The target was a bacterial response regulatory domain-containing protein.

Target sequence: MAIRVLLADDHEILRDGLSALLGRDKDIHVVGAASNGLEACELAKSLNPDVIVMDVSMPILNGIEATQKIMSEMPDMKIIALTMHREKFYVNGIKASGAKGYLLKDCAFDQLRNAIHTIANGDEYFENSLAVKV

Starting nanobody (VHH), numbered sequentially along the chain: EVQLQASGGGLVQAGGSLRLSCAASGSISSYPIVAWYRQSPGKERELVAKSLFVYTEYADSVKGRFTISNDAAKNTVDLQMNSLKPEDTAVYYCNAANEDGFNGDDSEGNVWGQGTQVTVSS

Folding the sequences together gives this model.
Amino acid sequence: MAIRVLLADDHEILRDGLSALLGRDKDIHVVGAASNGLEACELAKSLNPDVIVMDVSMPILNGIEATQKIMSEMPDMKIIALTMHREKFYVNGIKASGAKGYLLKDCAFDQLRNAIHTIANGDEYFENSLAVKV
Amino acid sequence: EVQLQASGGGLVQAGGSLRLSCAASGSISSYPIVAWYRQSPGKERELVAKSLFVYTEYADSVKGRFTISNDAAKNTVDLQMNSLKPEDTAVYYCNAANEDGFNGDDSEGNVWGQGTQVTVSS
């Protein structure tokens, strides 16, 4: 059974590229794409995805606000935030919004794929869970 | 273009309260971080309170006395200051920052308002 993924990012090239790359994974199905946080909220309700990949920096309604709004209405939703920053303040704010994981926007595609599988299984995916070299 | 205007400063007795307001002239949704800084003469500007929407952090010197909050009806970010002390005397500045500029400096990605003077007499 494929994990149903909604992508939310205001950068068309990145959004299209991630959709194409994720579509190659037989366990993932991209069910929609949003270009702003308000659209992400609307599509979350209408599509009821398993996982949302949510860009933080979006117009109209940013990804942190969108995450908070979705979690207030759909508390079981699983959201991965994409951010350009690793700073503790940002990570803490992302956690406080209800997101179950975060990734840097320049992360390797395998990290994104792994994060999607992890939070679909009910686990969290924050920066310390990326320590693959022990 | 987003512009910020800080207001609400004034003269207050020690132990008193003031509410500062930071009004935005446009949508600040592209600026996930909103902060209040303050600067006393001859000192560096220091962080007072910082928010990422509902998530907030405060300088230790003001924790428990100051509260940053959002007023969506006015499109403002406010700073409620209670139990004021003479050492809180400063010019207070509001700041909005995107991911590129979250450090509260003059770099691109930061927007600053004009300051408002807060004076706390003993």

All structures and effects on binding described here were predicted by computation, and none was measured in a laboratory.

Round 1 introduced K50F/S51V/E99L, making two polar positions in the binder's CDR2 and one in CDR3 hydrophobic. The starting design had no reliable placement on the target, so the old residues had no assignable contacts. The combination was computed to be unfavorable, and the starting design remained the current lead. The variant could not be placed either, leaving the loss without a structural explanation.

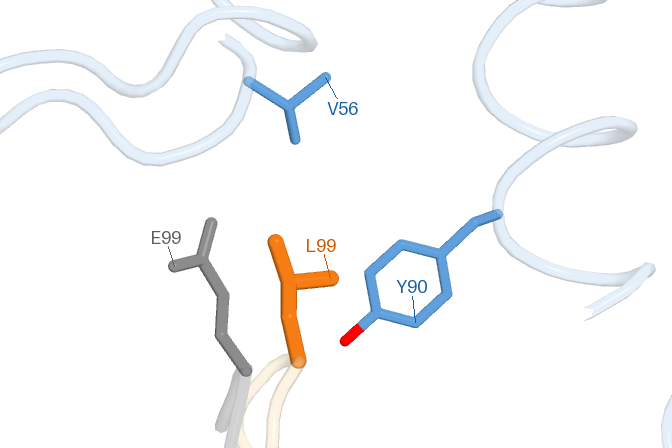
E99L near target Val56 and Tyr90 (blue), with the old side chain gray, the new one orange and the old binder laid onto the new pose. Only one of the repeated predictions is pictured each time, with dashes for its possible hydrogen bonds; the discussion ignores those that don't recur across predictions.

Round 2 tested L52E in CDR2, where the partners of Leu52 were unknown. The result was a predicted loss. No dependable binding mode emerged, although a penalty for adding a carboxylate would fit a position that prefers nonpolar surroundings.

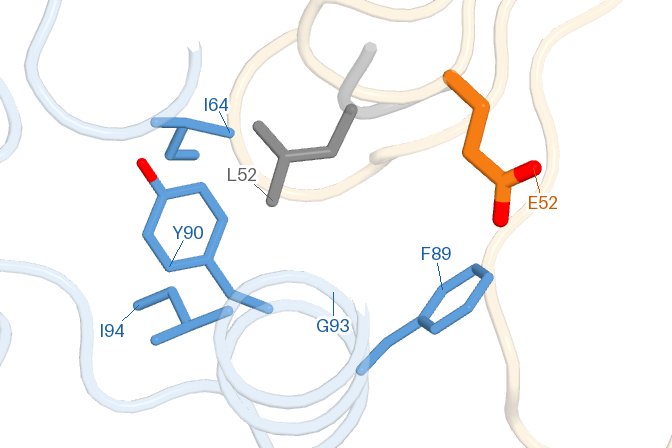
L52E with target Ile64, Phe89, Tyr90, Gly93 and Ile94.

In round 3, E99A cut the CDR3 glutamate, still without defined contacts, back to a methyl group. This variant underperformed in silico. Its placement was uncertain, but both nonpolar replacements of Glu99 had now accompanied losses, suggesting that the acidic group was useful.

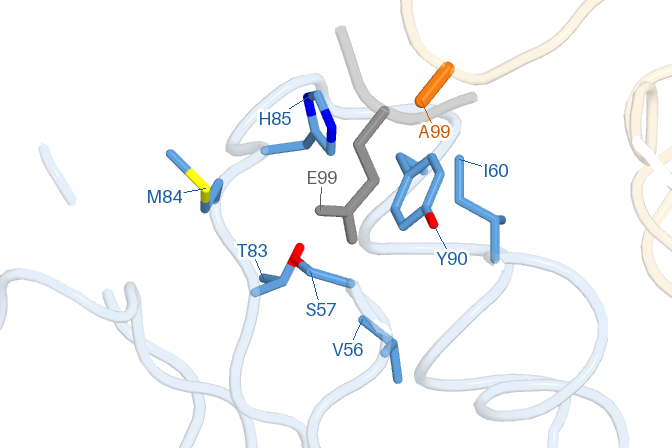
E99A with target Val56, Ser57, Thr83, Met84, His85 and Tyr90.

Round 4 moved to CDR1 with I33W, exchanging an isoleucine of unknown role for a bulky indole. The change was computed to be unfavorable. Crowding was conceivable, but the modelled complex was too uncertain to show it.

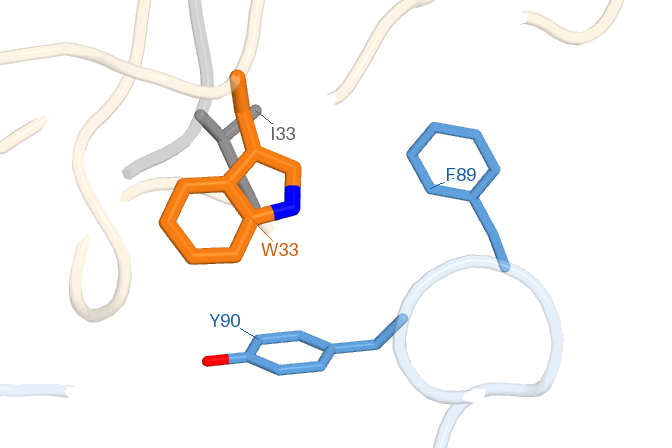
I33W beside target Phe89 and Tyr90.

Round 5 placed tryptophan elsewhere in CDR1 through S29W, again with no contacts established for the old residue. A predicted loss followed, and the orientation stayed unresolved. The position may have favored a small side chain.

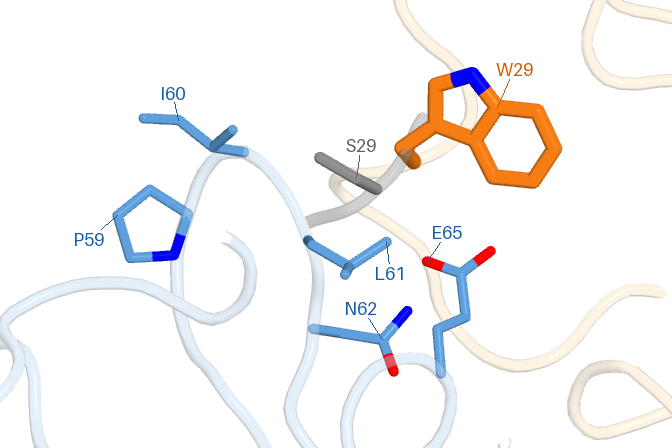
S29W with target Pro59, Ile60, Leu61, Asn62 and Glu65.

Round 6 returned to binder Ile33 with I33L, which preserved size and hydrophobicity while moving the branch point. It underperformed the current lead in silico. No trustworthy contacts were available, but added bulk could not explain both losses at this position.

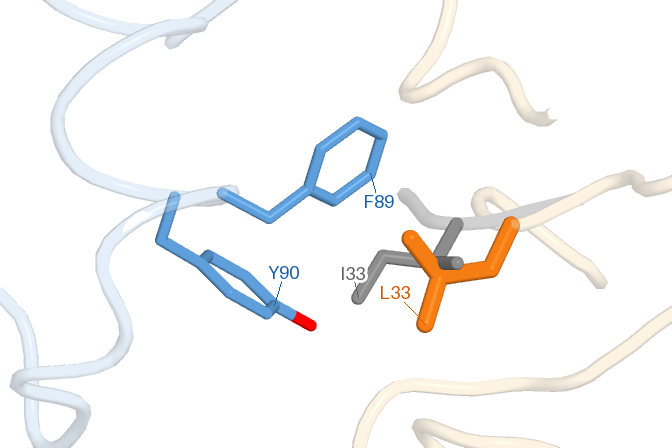
I33L beside target Phe89 and Tyr90.

In round 7, K50R/F102L retained a positive charge in CDR2 and made an aromatic CDR3 residue aliphatic. Neither old residue had known partners. Predicted binding was essentially unchanged, and the pair was not adopted. The pose remained doubtful, though conserving charge and hydrophobicity may have made the changes tolerable.

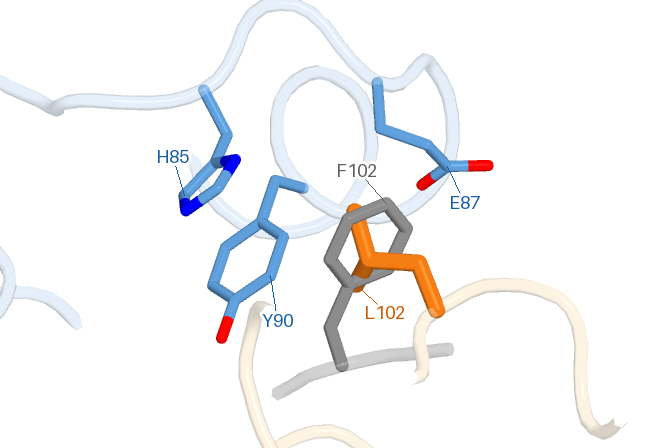
F102L with target His85, Glu87 and Tyr90.

Round 8 applied S29T/E57Q to the still unplaced lead, adding a methyl group in CDR1 and neutralizing an acid in CDR2. The pair was computed to be unfavorable. Without a credible complex or separate tests, the loss could not be assigned to either change.

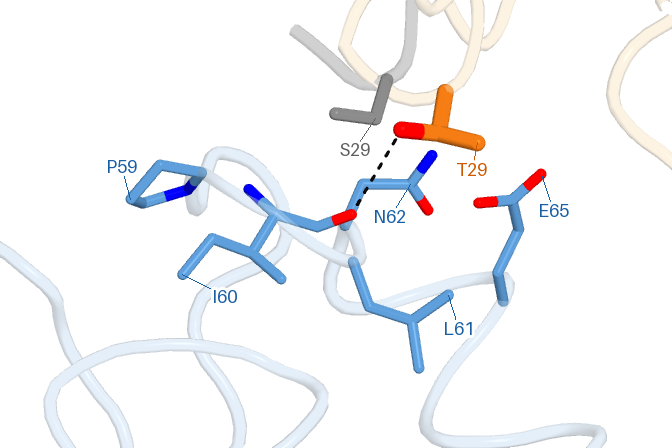
S29T with target Pro59, Ile60, Leu61, Asn62 and Glu65.

Round 9 used F53L/Y55P to replace two CDR2 aromatics whose contacts were undetermined. This produced a predicted loss, again without a settled pose. Lost aromatic surface or proline's restriction of the backbone could have contributed.

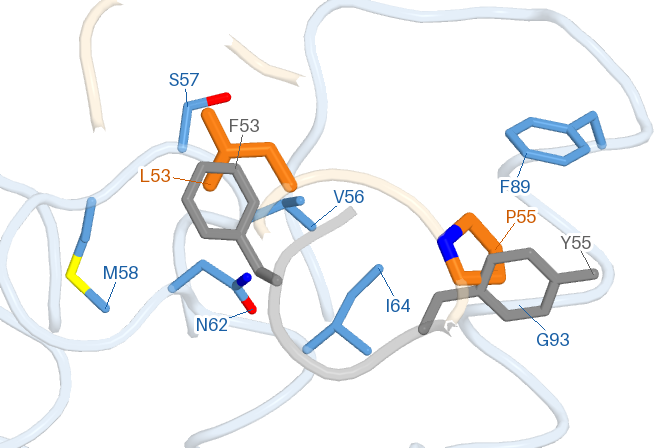
F53L/Y55P with target Val56, Ser57, Met58, Asn62, Ile64, Phe89 and Gly93, the old binder laid onto the new pose.

Round 10 altered all three loops with P32T/Y55D/F102R, substituting polar or charged residues for rings that had no defined partners. The variant underperformed in silico, so the starting design was retained. Its binding mode was also unclear, and a cost from removing nonpolar surface was only a possibility.

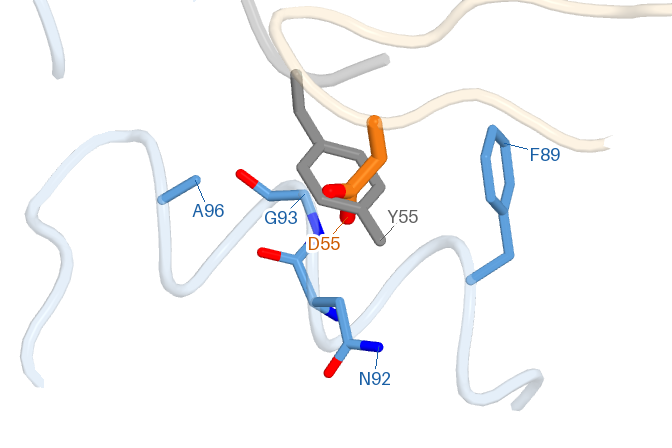
Y55D with target Phe89, Asn92, Gly93 and Ala96.

Round 11 combined I33P/V54T/D100E, constraining CDR1, adding a hydroxyl to CDR2 and lengthening an acid in CDR3. None of the old residues had assignable contacts. The outcome was a predicted gain, and this variant became the current lead. The binder now had a defined pose: Thr54 hydrogen-bonded to target Gln68, Pro33 grazed target Tyr90, and Glu100 just reached target Glu87. Threonine resembles valine in shape but can pair with an amide, while proline may have preorganized its loop. The individual contributions were not separated.

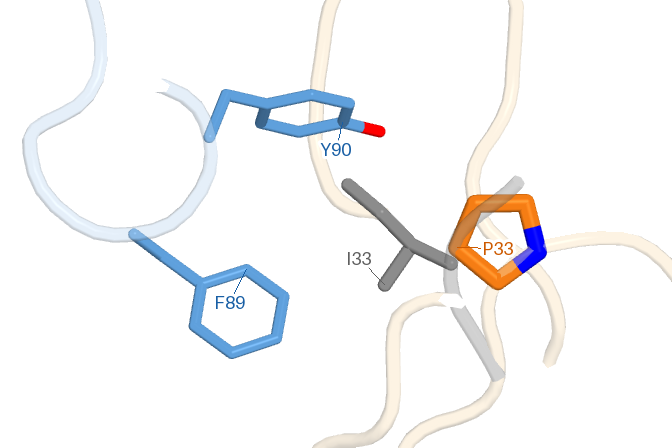
I33P beside target Phe89 and Tyr90.

Round 12 tested Y31Q in CDR1, where Tyr31 made only marginal contact with target Asn62. The change was computed to be unfavorable and was dropped. Gln31 touched Asn62 just as lightly, so the contacts did not explain the result. The ring may instead have supported the loop's conformation.

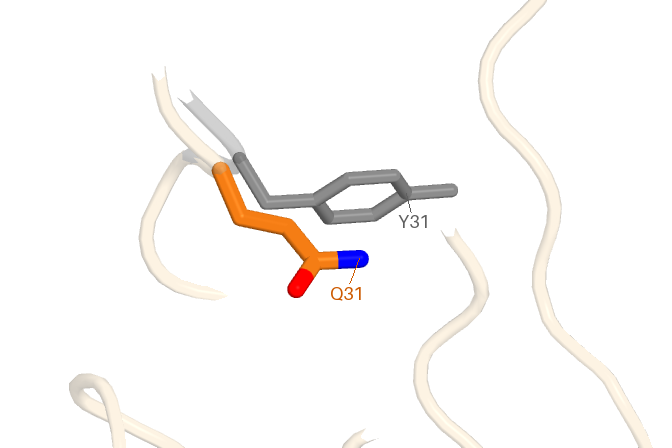
Y31Q, with no target residue close enough to be drawn.

Round 13 introduced F53G/F102W. In the current lead, Phe53 of CDR2 rested against target Glu65 and Gln68, and Phe102 of CDR3 against target Phe89 and Tyr90. The pair was neutral in silico and was not carried forward. The binder shifted, leaving Gly53 in slight contact with Gln68 and Trp102 against target Val56, Ser57, Asn62 and Tyr90. Packing appeared to have been redistributed without net benefit.

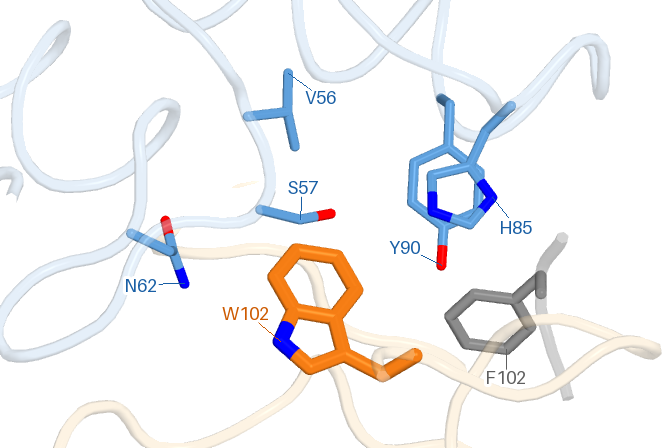
F102W with target Val56, Ser57, Asn62, His85 and Tyr90, the old binder laid onto the new pose.

Round 14 introduced V34K/F53G. Val34 of CDR1 had no consistent target contact, whereas Phe53 lay against target Glu65 and Gln68. A large predicted gain made this variant the current lead. Lys34 had no persistent partner at this stage, and Gly53 only skimmed target Ile64 and Gln68, but the pose moved. Binder Ser29 now contacted target Leu61, hydrogen-bonded to the backbone of Ile60 and used its own backbone to bond to Asn62. In exchange, binder Glu57 lost a hydrogen bond to target Asn92, and binder Phe102 lost its packing against target Phe89.

Removing a phenyl ring from a polar helical surface may have let CDR1 settle against the neighboring target loop, while lysine may have complemented the charge of Glu65. F53G had brought no gain alongside F102W, which hinted at a role for Lys34, but neither change was tested alone.

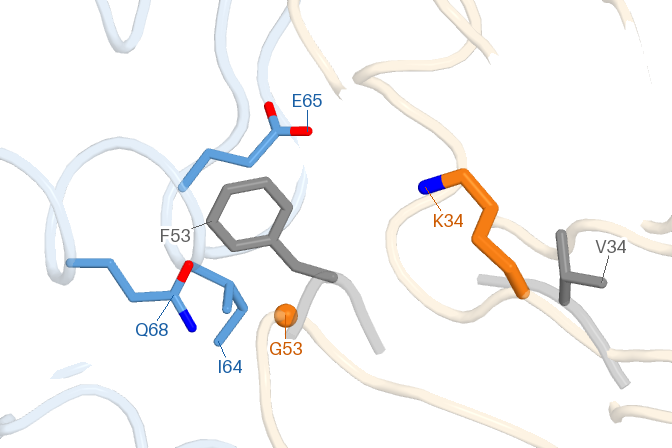
V34K/F53G with target Ile64, Glu65 and Gln68.

In round 15, N98T replaced a CDR3 asparagine that brushed target His85 and Tyr90. The change was computed to be favorable and joined the current lead. Thr98 itself made no lasting contact with the target. However, binder Glu99 gained packing against target Val56 and exchanged its packing against Ser57 for a hydrogen bond, while binder Thr54 settled against target Gln68. The benefit was probably indirect, with the β-branched threonine shaping CDR3 to present Glu99 better.

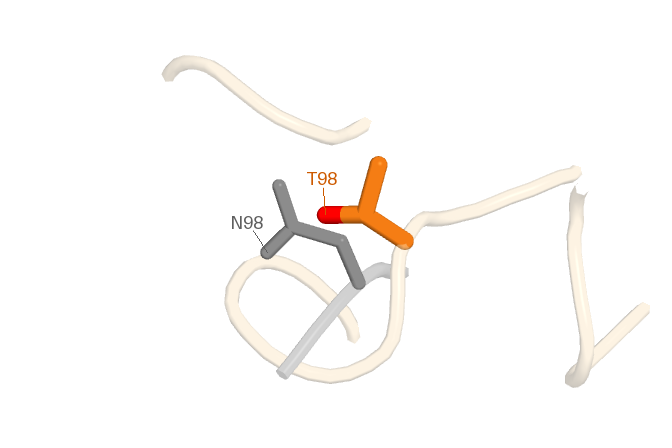
N98T, with no target residue near enough to be drawn.

Round 16 examined F102W alone, in a lead where binder Phe102 again lay against target Phe89. No appreciable difference was predicted, and phenylalanine was kept. Trp102 contacted target His85, Phe89 and Tyr90 and hydrogen-bonded to Glu87. The cost of desolvating that carboxylate or accommodating the larger ring may have offset the added interactions.

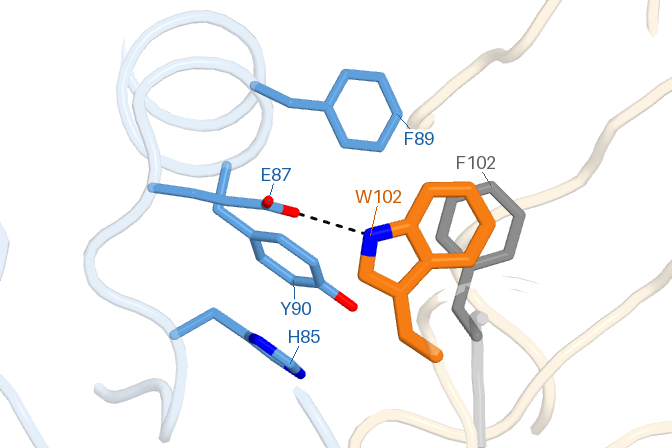
F102W with target His85, Glu87, Phe89 and Tyr90.

Round 17 applied S30G/F102W/N103G. Binder Ser30 had nestled against target Pro59 and Ile60, and Phe102 against target Phe89, while Asn103 of CDR3 had no regular partner. The variant underperformed by a wide margin in silico and was discarded. In a shifted pose, Gly30 only grazed target Met58, Ile60, Asn62 and Glu65, Trp102 lay against Val56, Ser57 and Tyr90, and Gly103 just reached His85. Binder Ser29 lost its packing against target Leu61 and its backbone hydrogen bond to Asn62, and binder Pro32 lost its packing against Val56. Because F102W alone had been neutral, the glycines were the likelier cause, perhaps by loosening the loops, either by themselves or together with the tryptophan.

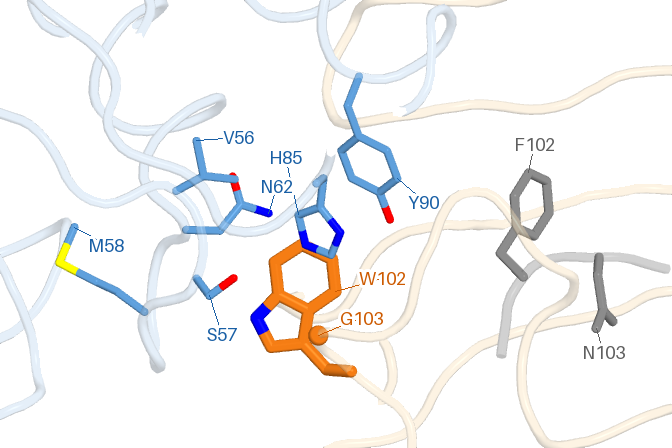
F102W/N103G with target Val56, Ser57, Met58, Asn62, His85 and Tyr90, the old binder laid onto the new pose.

Round 18 tested Y31F/K50T. Binder Tyr31 had lightly touched target Asn62, and Lys50 had lain against target Phe89. A large predicted loss resulted, and the current lead was retained. The variant could no longer be placed reliably. Threonine probably lacked the reach of lysine's methylene chain toward Phe89, but the missing Tyr31 hydroxyl could also have mattered, since the unfavorable Y31Q had removed it too.

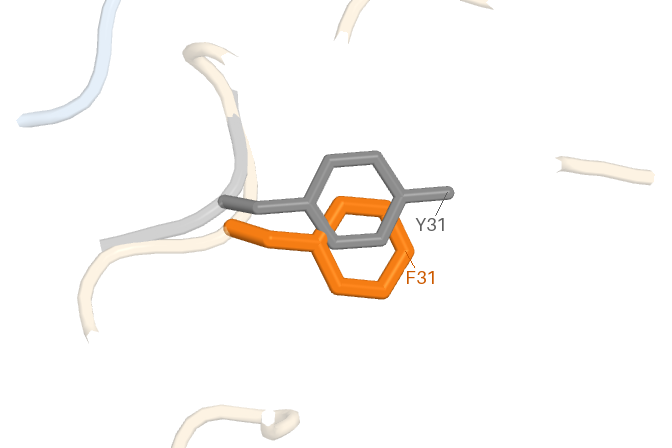
Y31F, with no target residue close enough to be drawn.

The best design overall was the lead from round 15, carrying I33P/V34K/F53G/V54T/N98T/D100E. It far outperformed the starting design in silico and had a confidently predicted interface.

Final sequence: EVQLQASGGGLVQAGGSLRLSCAASGSISSYPPKAWYRQSPGKERELVAKSLGTYTEYADSVKGRFTISNDAAKNTVDLQMNSLKPEDTAVYYCNAATEEGFNGDDSEGNVWGQGTQVTVSS

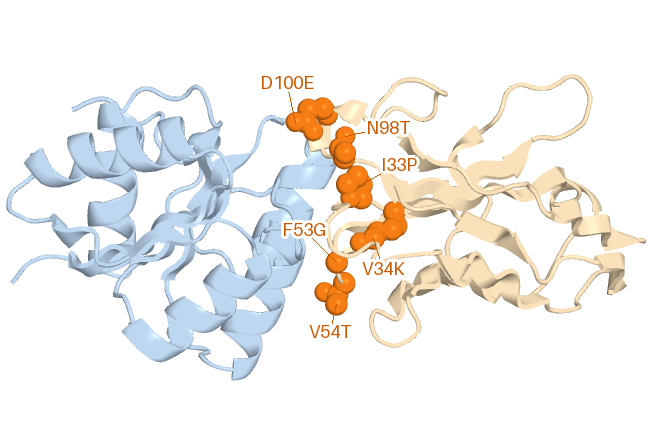
The final complex, with the target pale blue, the binder pale orange and side chains that differ from the start as orange spheres.

Taken together, the predictions favored a binder that engaged the target with all three loops. In CDR1, small residues at 29 and 30 fitted against the target loop from Pro59 to Asn62, with Ser29 making backbone hydrogen bonds to Asn62. Binder Pro32 met target Val56 and Asn62, and in the final complex the positive charge of Lys34 formed a salt bridge with target Glu65.

In CDR2, the favored side chains offered nonpolar surface to the target's helices. Leu52 sat among target Ile64, Phe89, Tyr90 and Gly93, while Tyr55 covered Phe89, Asn92, Gly93 and Ala96 and hydrogen-bonded to Asn92. Binder Lys50 and Glu57, together with Phe102 of CDR3, also gathered around Phe89. Beside the polar target Gln68, the preferred design had glycine at 53 and a hydrogen-bonding threonine at 54.

In CDR3, the predictions favored threonine at 98 and glutamate at 99. Despite lying near the like-charged target Asp55, Glu99 hydrogen-bonded to target Ser57, Thr83 and the Met84 backbone, and through its own backbone to His85. Binder Glu100 rested against Met84.

The predictions argued against a bulky residue at binder position 29, an acid at 52, a nonpolar residue at 99 and replacement of Tyr31. Less directly, because the evidence came from combined changes, they disfavored glycines at 30 and 103, loss of the long basic side chain at 50 and removal of the ring at 55. Enlarging Phe102 added contacts but brought no predicted gain in binding.